# Side-chain swaps in a minibinder against a glucose transporter's EIIB domain

A leucine projects from a strand of the target, offering a nonpolar foothold at a site that also holds a valine, an aspartate and an arginine. The target is the EIIB type-1 domain of the glucose-specific PTS component EIIBCA from Corynebacterium glutamicum.

Target sequence: MASKLTTTSQHILENLGGPDNITSMTHCATRLRFQVKDQSIVDQQEIDSDPSVLGVVPQGSTGMQVVMGGSVANYYQEILKLDGMKHFA

Starting 68-residue minibinder: MSPGEEAAIVREVRATIRAFIELLEARPYSDGEIRRKLARFYRKLRAKYGPEVPRVFREEMAKLWGRR

Computed backbone of the complex, before any changes:
Amino acid sequence: MASKLTTTSQHILENLGGPDNITSMTHCATRLRFQVKDQSIVDQQEIDSDPSVLGVVPQGSTGMQVVMGGSVANYYQEILKLDGMKHFA
Amino acid sequence: MSPGEEAAIVREVRATIRAFIELLEARPYSDGEIRRKLARFYRKLRAKYGPEVPRVFREEMAKLWGRR
């Protein structure tokens, strides 16, 4: 069975529209910070449905902030390992 | 749980609450939308961090309301 870290990371990426929709990814102390090509294909409700995701809030026309609380760096590193995401390292 | 661990949890909870509120305030959400988003956030925050959450959340809300 895949770890919760891996499962949540995959779920976030899939519902952001996949790696092709991501133009940048950083993090702060408690949030993953994405820029996306097309904000309208992001399924915010589906991302927010994950118990590990505390909130999802768009920012401007291309930003998407995903609040994880502590452990955010672990999710960031796990997402970097996913197919199509390694170039953001 | 040690006192150092409790303090770290409280700091993390407070930082998470402040971050979420700042994000919501930057959006043109109605008061009703903000209340619904905070309620959902609170339930997950409490599930993640446990019994310190109600107190810390009240403290942060009181700071916001004290400024209004």

All structures and outcomes here were computed, and none was confirmed by experiment. Each mutant was made from the template, the best design up to that point. Residues belong to the binder unless marked as the target's.

## Leu23 to Gln, Lys44 to Ile

Leu23, in helix 1, lay against target Arg31, Val57 and Gln65. Lys44, in helix 2, salt-bridged target Asp48, hydrogen-bonded to nearby backbone and touched target Leu54. This mutant's predicted binding was far weaker than the template's. No reliable pose emerged, but isoleucine cannot make lysine's polar bonds, a plausible cost.

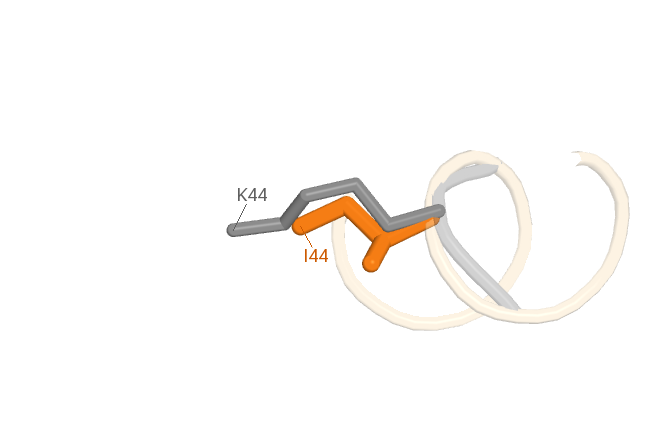
Lys44 to Ile, with the old binder overlaid on the new pose (old side chain gray, new orange, and target residues, where drawn, blue). In every panel, a dashed line is a polar contact in that particular model; some don't hold up in repeat predictions, and the text doesn't count them.

## Pro3 to Glu, Val56 to Ile

Neither Pro3 in helix 1 nor Val56 in helix 3 touched the target consistently. The swaps were predicted to make a much poorer binder. The pose changed, though neither new residue made steady contact, leaving the cause unclear.

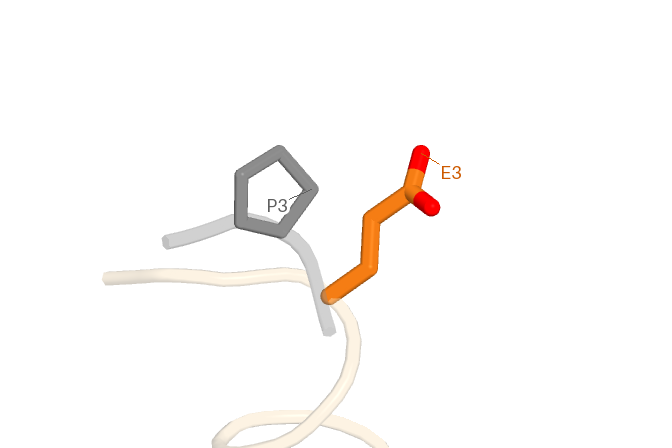
Pro3 to Glu, with the old binder overlaid on the new pose.

## Leu23 to Trp, Leu45 to Met

Leu23 sat among target Arg31, Val57 and Gln65, while Leu45 in helix 2 grazed target Leu54. Modelling suggested far lower affinity. The binder could not be placed with confidence; tryptophan may have been too bulky, though methionine could share the blame.

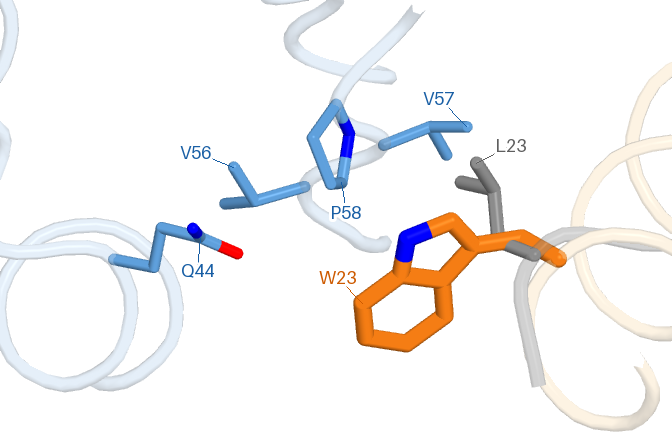
Leu23 to Trp, overlaid on the new pose, with target Gln44, Val56, Val57 and Pro58.

## Val13 to Ile, Leu23 to Ala

Here Leu23 was shortened beside those same target residues, and Val13, a helix 1 residue without steady contact, was enlarged. Predicted binding was stronger, and this mutant became the template.

Ala23 touched only target Val57, while Thr16 gained contact with target Thr30 and Glu22 formed a salt bridge with target Arg31. A smaller side chain may have let helix 1 settle closer, although Ile13 could also have contributed.

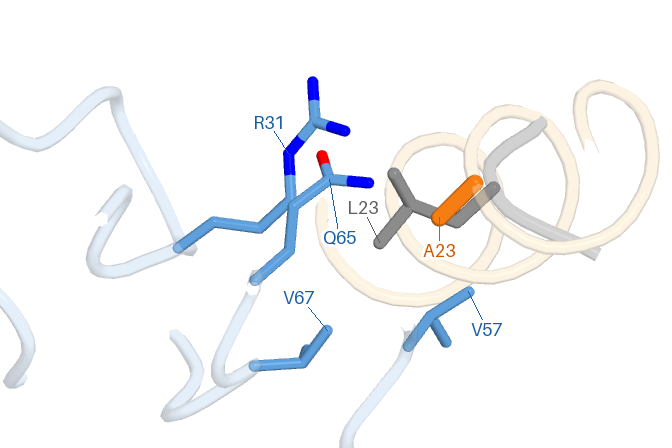
Leu23 to Ala, with target Arg31, Val57, Gln65 and Val67.

## Phe20 to Leu, Arg40 to Glu, Lys44 to Met

Phe20 in helix 1 covered target Gly55 and Val57, and Arg40 and Lys44 in helix 2 both paired with target Asp48. The swaps were predicted to leave a far poorer binder. No pose was dependable. Trading two positive charges for a negative and a neutral side chain probably turned attraction to the aspartate into repulsion.

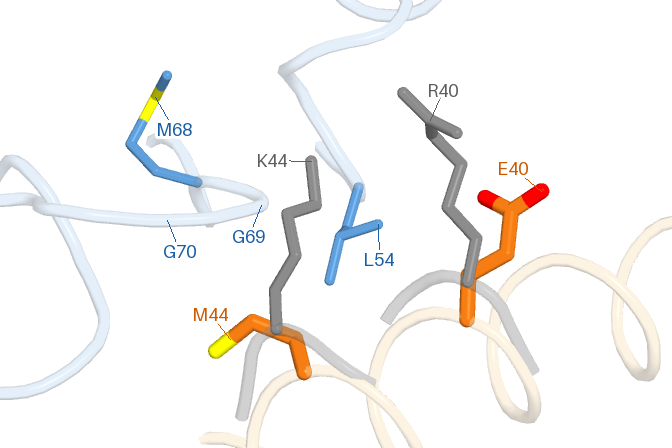
Lys44 to Met and Arg40 to Glu, overlaid on the new pose, with target Leu54, Met68, Gly69 and Gly70.

## Leu24 to Phe, Arg40 to His

Leu24 in helix 1 brushed target Val57, and Arg40 bridged to target Asp48. Computed affinity fell sharply, and the binder's placement became uncertain. Histidine, shorter and mostly uncharged, was probably a poor substitute for arginine, and phenylalanine may have added crowding.

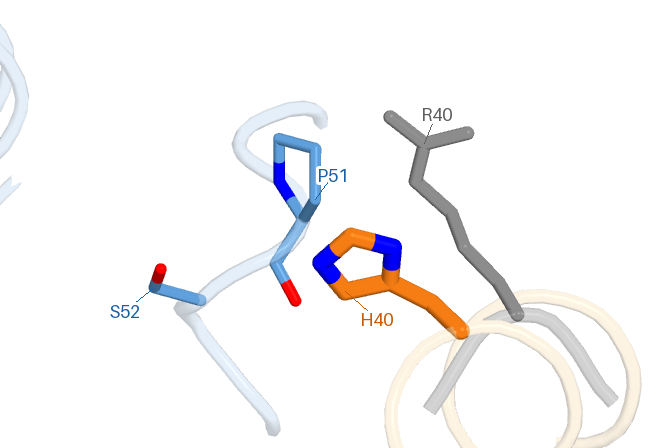
Arg40 to His, overlaid on the new pose, with target Pro51 and Ser52.

## Arg27 to Tyr, Leu45 to Val

Arg27, in the loop after helix 1, rested on target Val57 and Pro58; Leu45 just reached target Leu54. Predicted binding was on par with the template's, so neither swap was kept. Tyr27 retained target Pro58 and Val45 met target Leu54, but Thr16 lost its contacts, perhaps cancelling any gain.

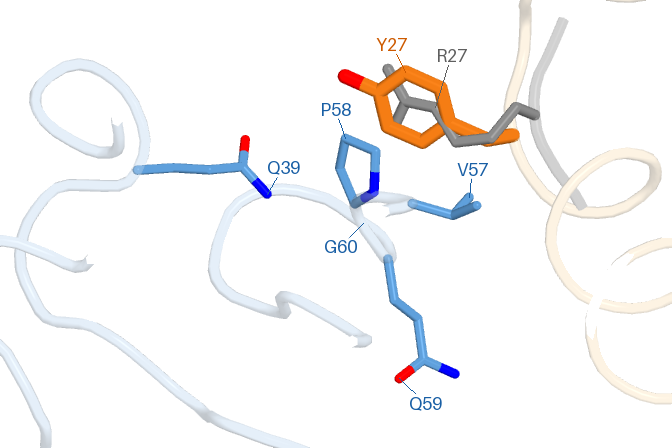
Arg27 to Tyr, with target Val57, Pro58, Gln59 and Gly60.

## Leu24 to Ile, Tyr29 to Phe

Leu24 and the loop residue Tyr29 both skimmed target Val57, with Tyr29 also near target Pro58. The prediction was a much poorer binder. Both new residues packed against target Val57, but Thr16 lost its contacts, and Ala19 exchanged packing against target Arg31 for a backbone hydrogen bond. Helix 1 may have shifted, though this hardly explains so large a drop.

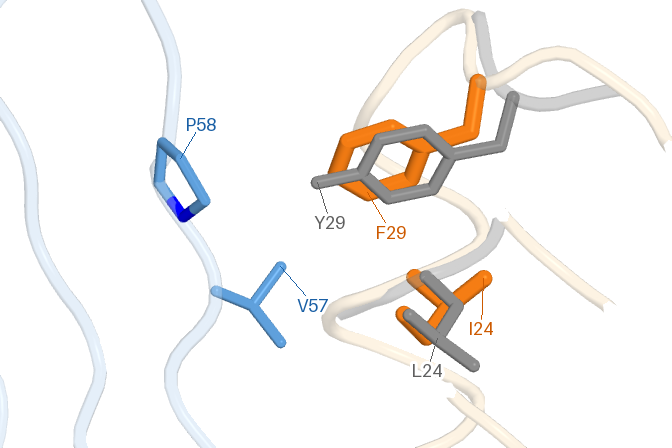
Tyr29 to Phe and Leu24 to Ile, with target Val57 and Pro58.

## Met1 to His, Leu24 to Ile, Arg27 to Glu

The terminal Met1 had no steady partner, Leu24 grazed target Val57, and Arg27 lay on target Val57 and Pro58. Modelling left affinity about where it was, and the template stayed. Ile24 met target Val57, while Glu27 touched target Pro58 and Gln59 and hydrogen-bonded to the backbone of target Gly60. Isoleucine's tolerance here casts suspicion on Phe29 in the previous mutant.

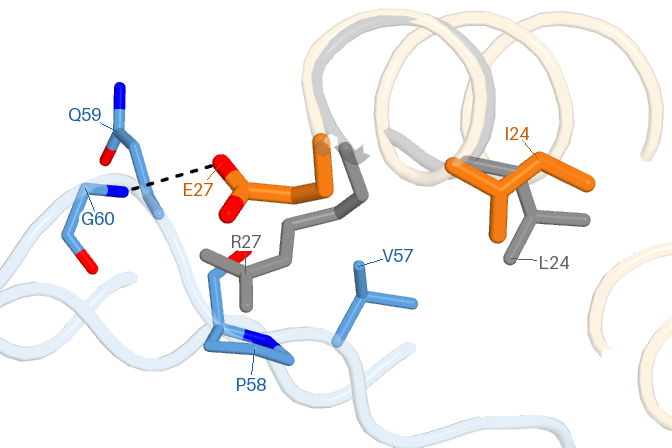
Arg27 to Glu and Leu24 to Ile, with target Val57, Pro58, Gln59 and Gly60.

## Arg27 to Glu, Trp65 to Arg

The same charge reversal beside target Val57 and Pro58 accompanied a swap at Trp65, off the interface in helix 3. Predicted binding roughly matched that of the template, which was retained. Glu27 again bonded to target Gly60 while Lys44 lost some packing, suggesting an even trade.

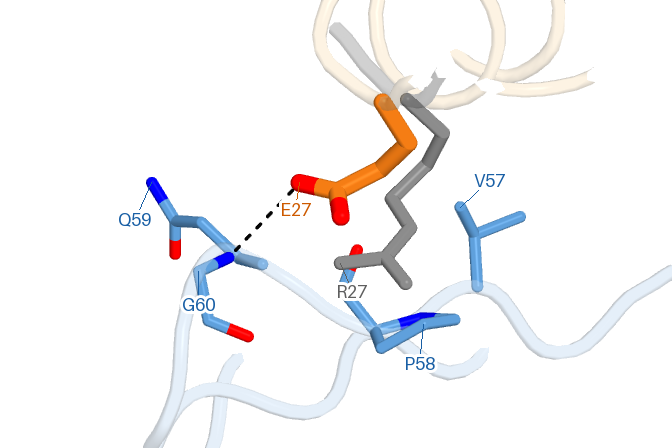
Arg27 to Glu, with target Val57, Pro58, Gln59 and Gly60.

## Ile9 to Leu, Lys48 to Met

Ile9 in helix 1 made no lasting contact, and Lys48 in helix 2 leaned on target Leu54. The pair was predicted to give a better binder and was carried forward.

Met48 touched target Ser52 as well as Leu54, although Lys44 lost some packing. Methionine offers similar reach to lysine without the charge, which plausibly suits a leucine neighbour. Leu9 stayed off the interface, but an indirect contribution cannot be excluded.

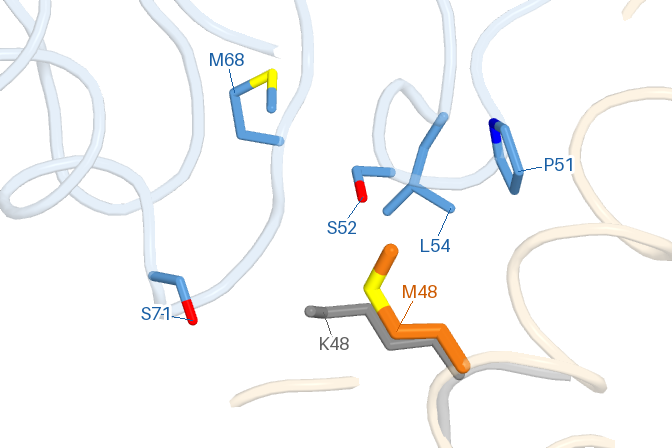
Lys48 to Met, with target Pro51, Ser52, Leu54, Met68 and Ser71.

## Val10 to Glu, Met48 to Arg

Val10 in helix 1 lacked steady contact, whereas Met48 lay against target Ser52 and Leu54. Modelled affinity dropped, and the template stood. Arg48 instead hydrogen-bonded to target Ser71 and the backbone of target Met68, and Glu22 lost its salt bridge. New hydrogen bonds, which compete with water, may not have repaid those losses.

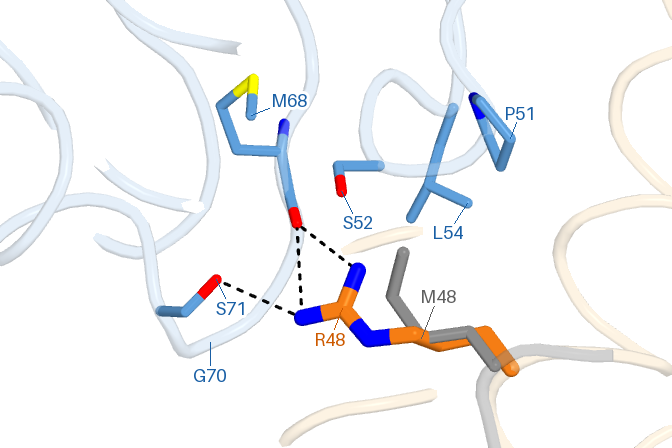
Met48 to Arg, with target Ser52, Leu54, Met68 and Ser71.

## Glu52 to Pro, Phe57 to Tyr, Gly66 to Ala

All three positions lay in helix 3, without steady target contact. Predicted binding was stronger, making this mutant the template. The new residues also stayed off the interface, and Lys44 regained contact with target Val53, which explains little. Proline can suit a helix's start and alanine favors helix more than glycine does, so the fold may have become steadier.

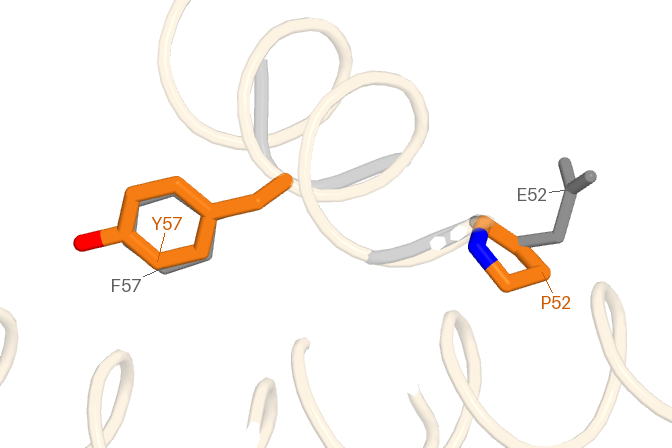
Glu52 to Pro and Phe57 to Tyr, with no target residue close enough to draw.

## Thr16 to Tyr, Ala19 to Gly, Ala23 to Ser

Along helix 1, Thr16 touched target Thr30 and Gly69, Ala19 target Arg31, and Ala23 target Val57. The swaps were predicted to make a far poorer binder, with no trustworthy pose. Tyrosine may have crowded the site, glycine loosened the helix, or serine's hydroxyl suited the valine poorly.

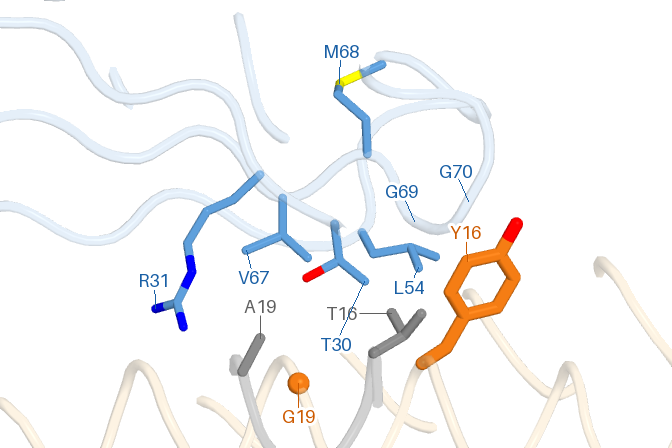
Thr16 to Tyr and Ala19 to Gly, with target Thr30, Arg31 and Gly69.

## Glu12 to Tyr, Phe20 to Ile, Phe41 to Ile

Glu12 in helix 1 hydrogen-bonded to the backbone of target Gly70. Phe20 covered target Gly55 and Val57, and Phe41 in helix 2 met target Leu54. Modelling suggested much lower affinity and gave no settled placement. Branched isoleucines may cover a strand less well than flat rings, and losing the carboxylate could also have mattered.

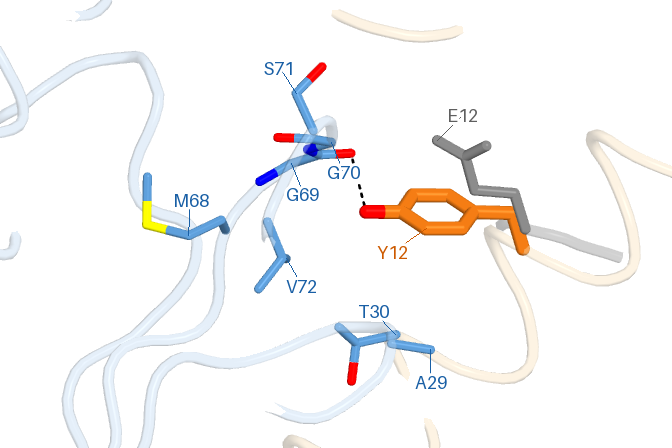
Glu12 to Tyr, with target Thr30, Gly69, Gly70 and Ser71.

## Ala19 to Gln, Glu22 to Gln, Arg27 to Ile

Ala19 touched target Arg31, Glu22 salt-bridged it, and Arg27 rested on target Val57 and Pro58. Predicted binding was slightly weaker than the template's. Gln19 added hydrogen bonds to target Thr30, and Ile27 kept target Pro58. However, Gln22 held target Arg31 by hydrogen bonding alone and Phe20 lost target Gly55, perhaps tipping the balance.

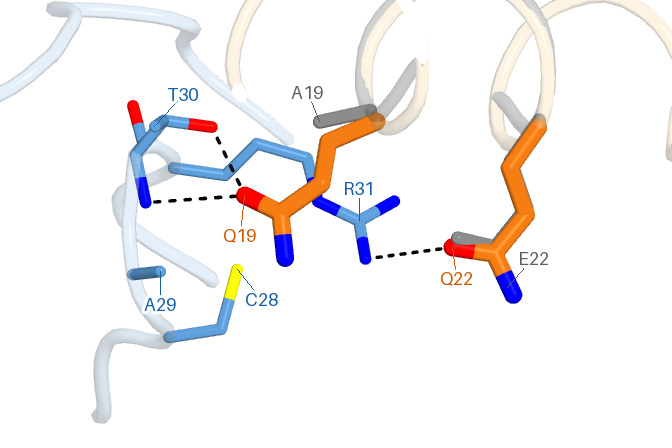
Ala19 to Gln and Glu22 to Gln, with target Cys28, Ala29, Thr30 and Arg31.

## Phe20 to Tyr, Arg27 to Glu

Phe20 lay over target Gly55 and Val57, and Arg27 over target Val57 and Pro58. Binding was predicted to be essentially unchanged, and the template stayed. Tyr20 kept both partners and added target Val67, while Glu27 again bonded to target Gly60. Preserving the aromatic ring probably preserved the fit.

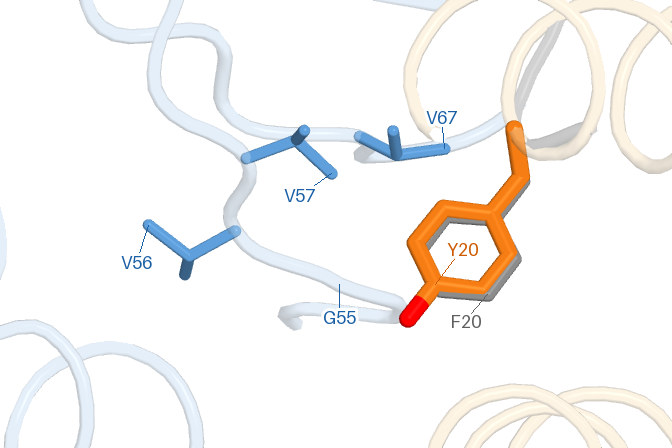
Phe20 to Tyr, with target Gly55, Val56, Val57 and Val67.

## What this target wants from a binder

The best design carried Ile9 to Leu, Val13 to Ile, Leu23 to Ala, Lys48 to Met, Glu52 to Pro, Phe57 to Tyr and Gly66 to Ala. It was predicted to bind far better than the start, with a confidently modelled interface.

Final sequence: MSPGEEAALVREIRATIRAFIEALEARPYSDGEIRRKLARFYRKLRAMYGPPVPRVYREEMAKLWARR

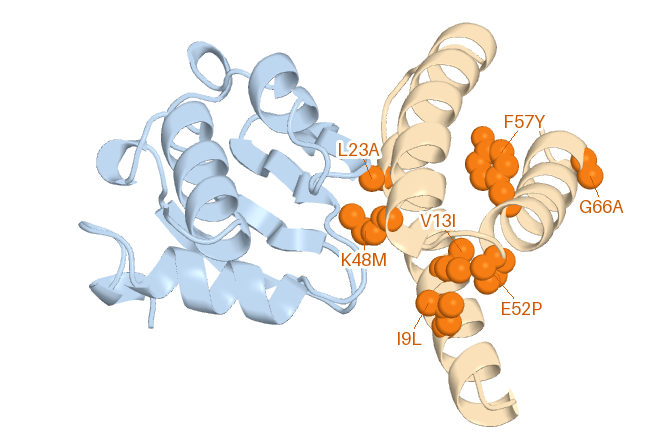
The final complex, with the target pale blue, the binder pale orange and changed side chains as orange spheres.

Because swaps came in groups, single-position preferences remain inferences. On helix 1, the predictions favored compact residues at 16 and 19, a small nonpolar one at 23, and an aromatic ring at 20 over target Gly55 and Val57. Glu22 paired with target Arg31, while Glu12 joined Tyr49 of helix 2 in bonding to the backbone of target Gly70.

On helix 2, they favored positive charges at 40 and 44 facing target Asp48, and nonpolar Phe41 and Met48 around target Leu54. Loop position 27 tolerated varied chemistry. The predictions argued against bulky rings at 16 or 23, charge at 48, giving up the aromatic residues at 20 and 41, and removing the basic partners of target Asp48.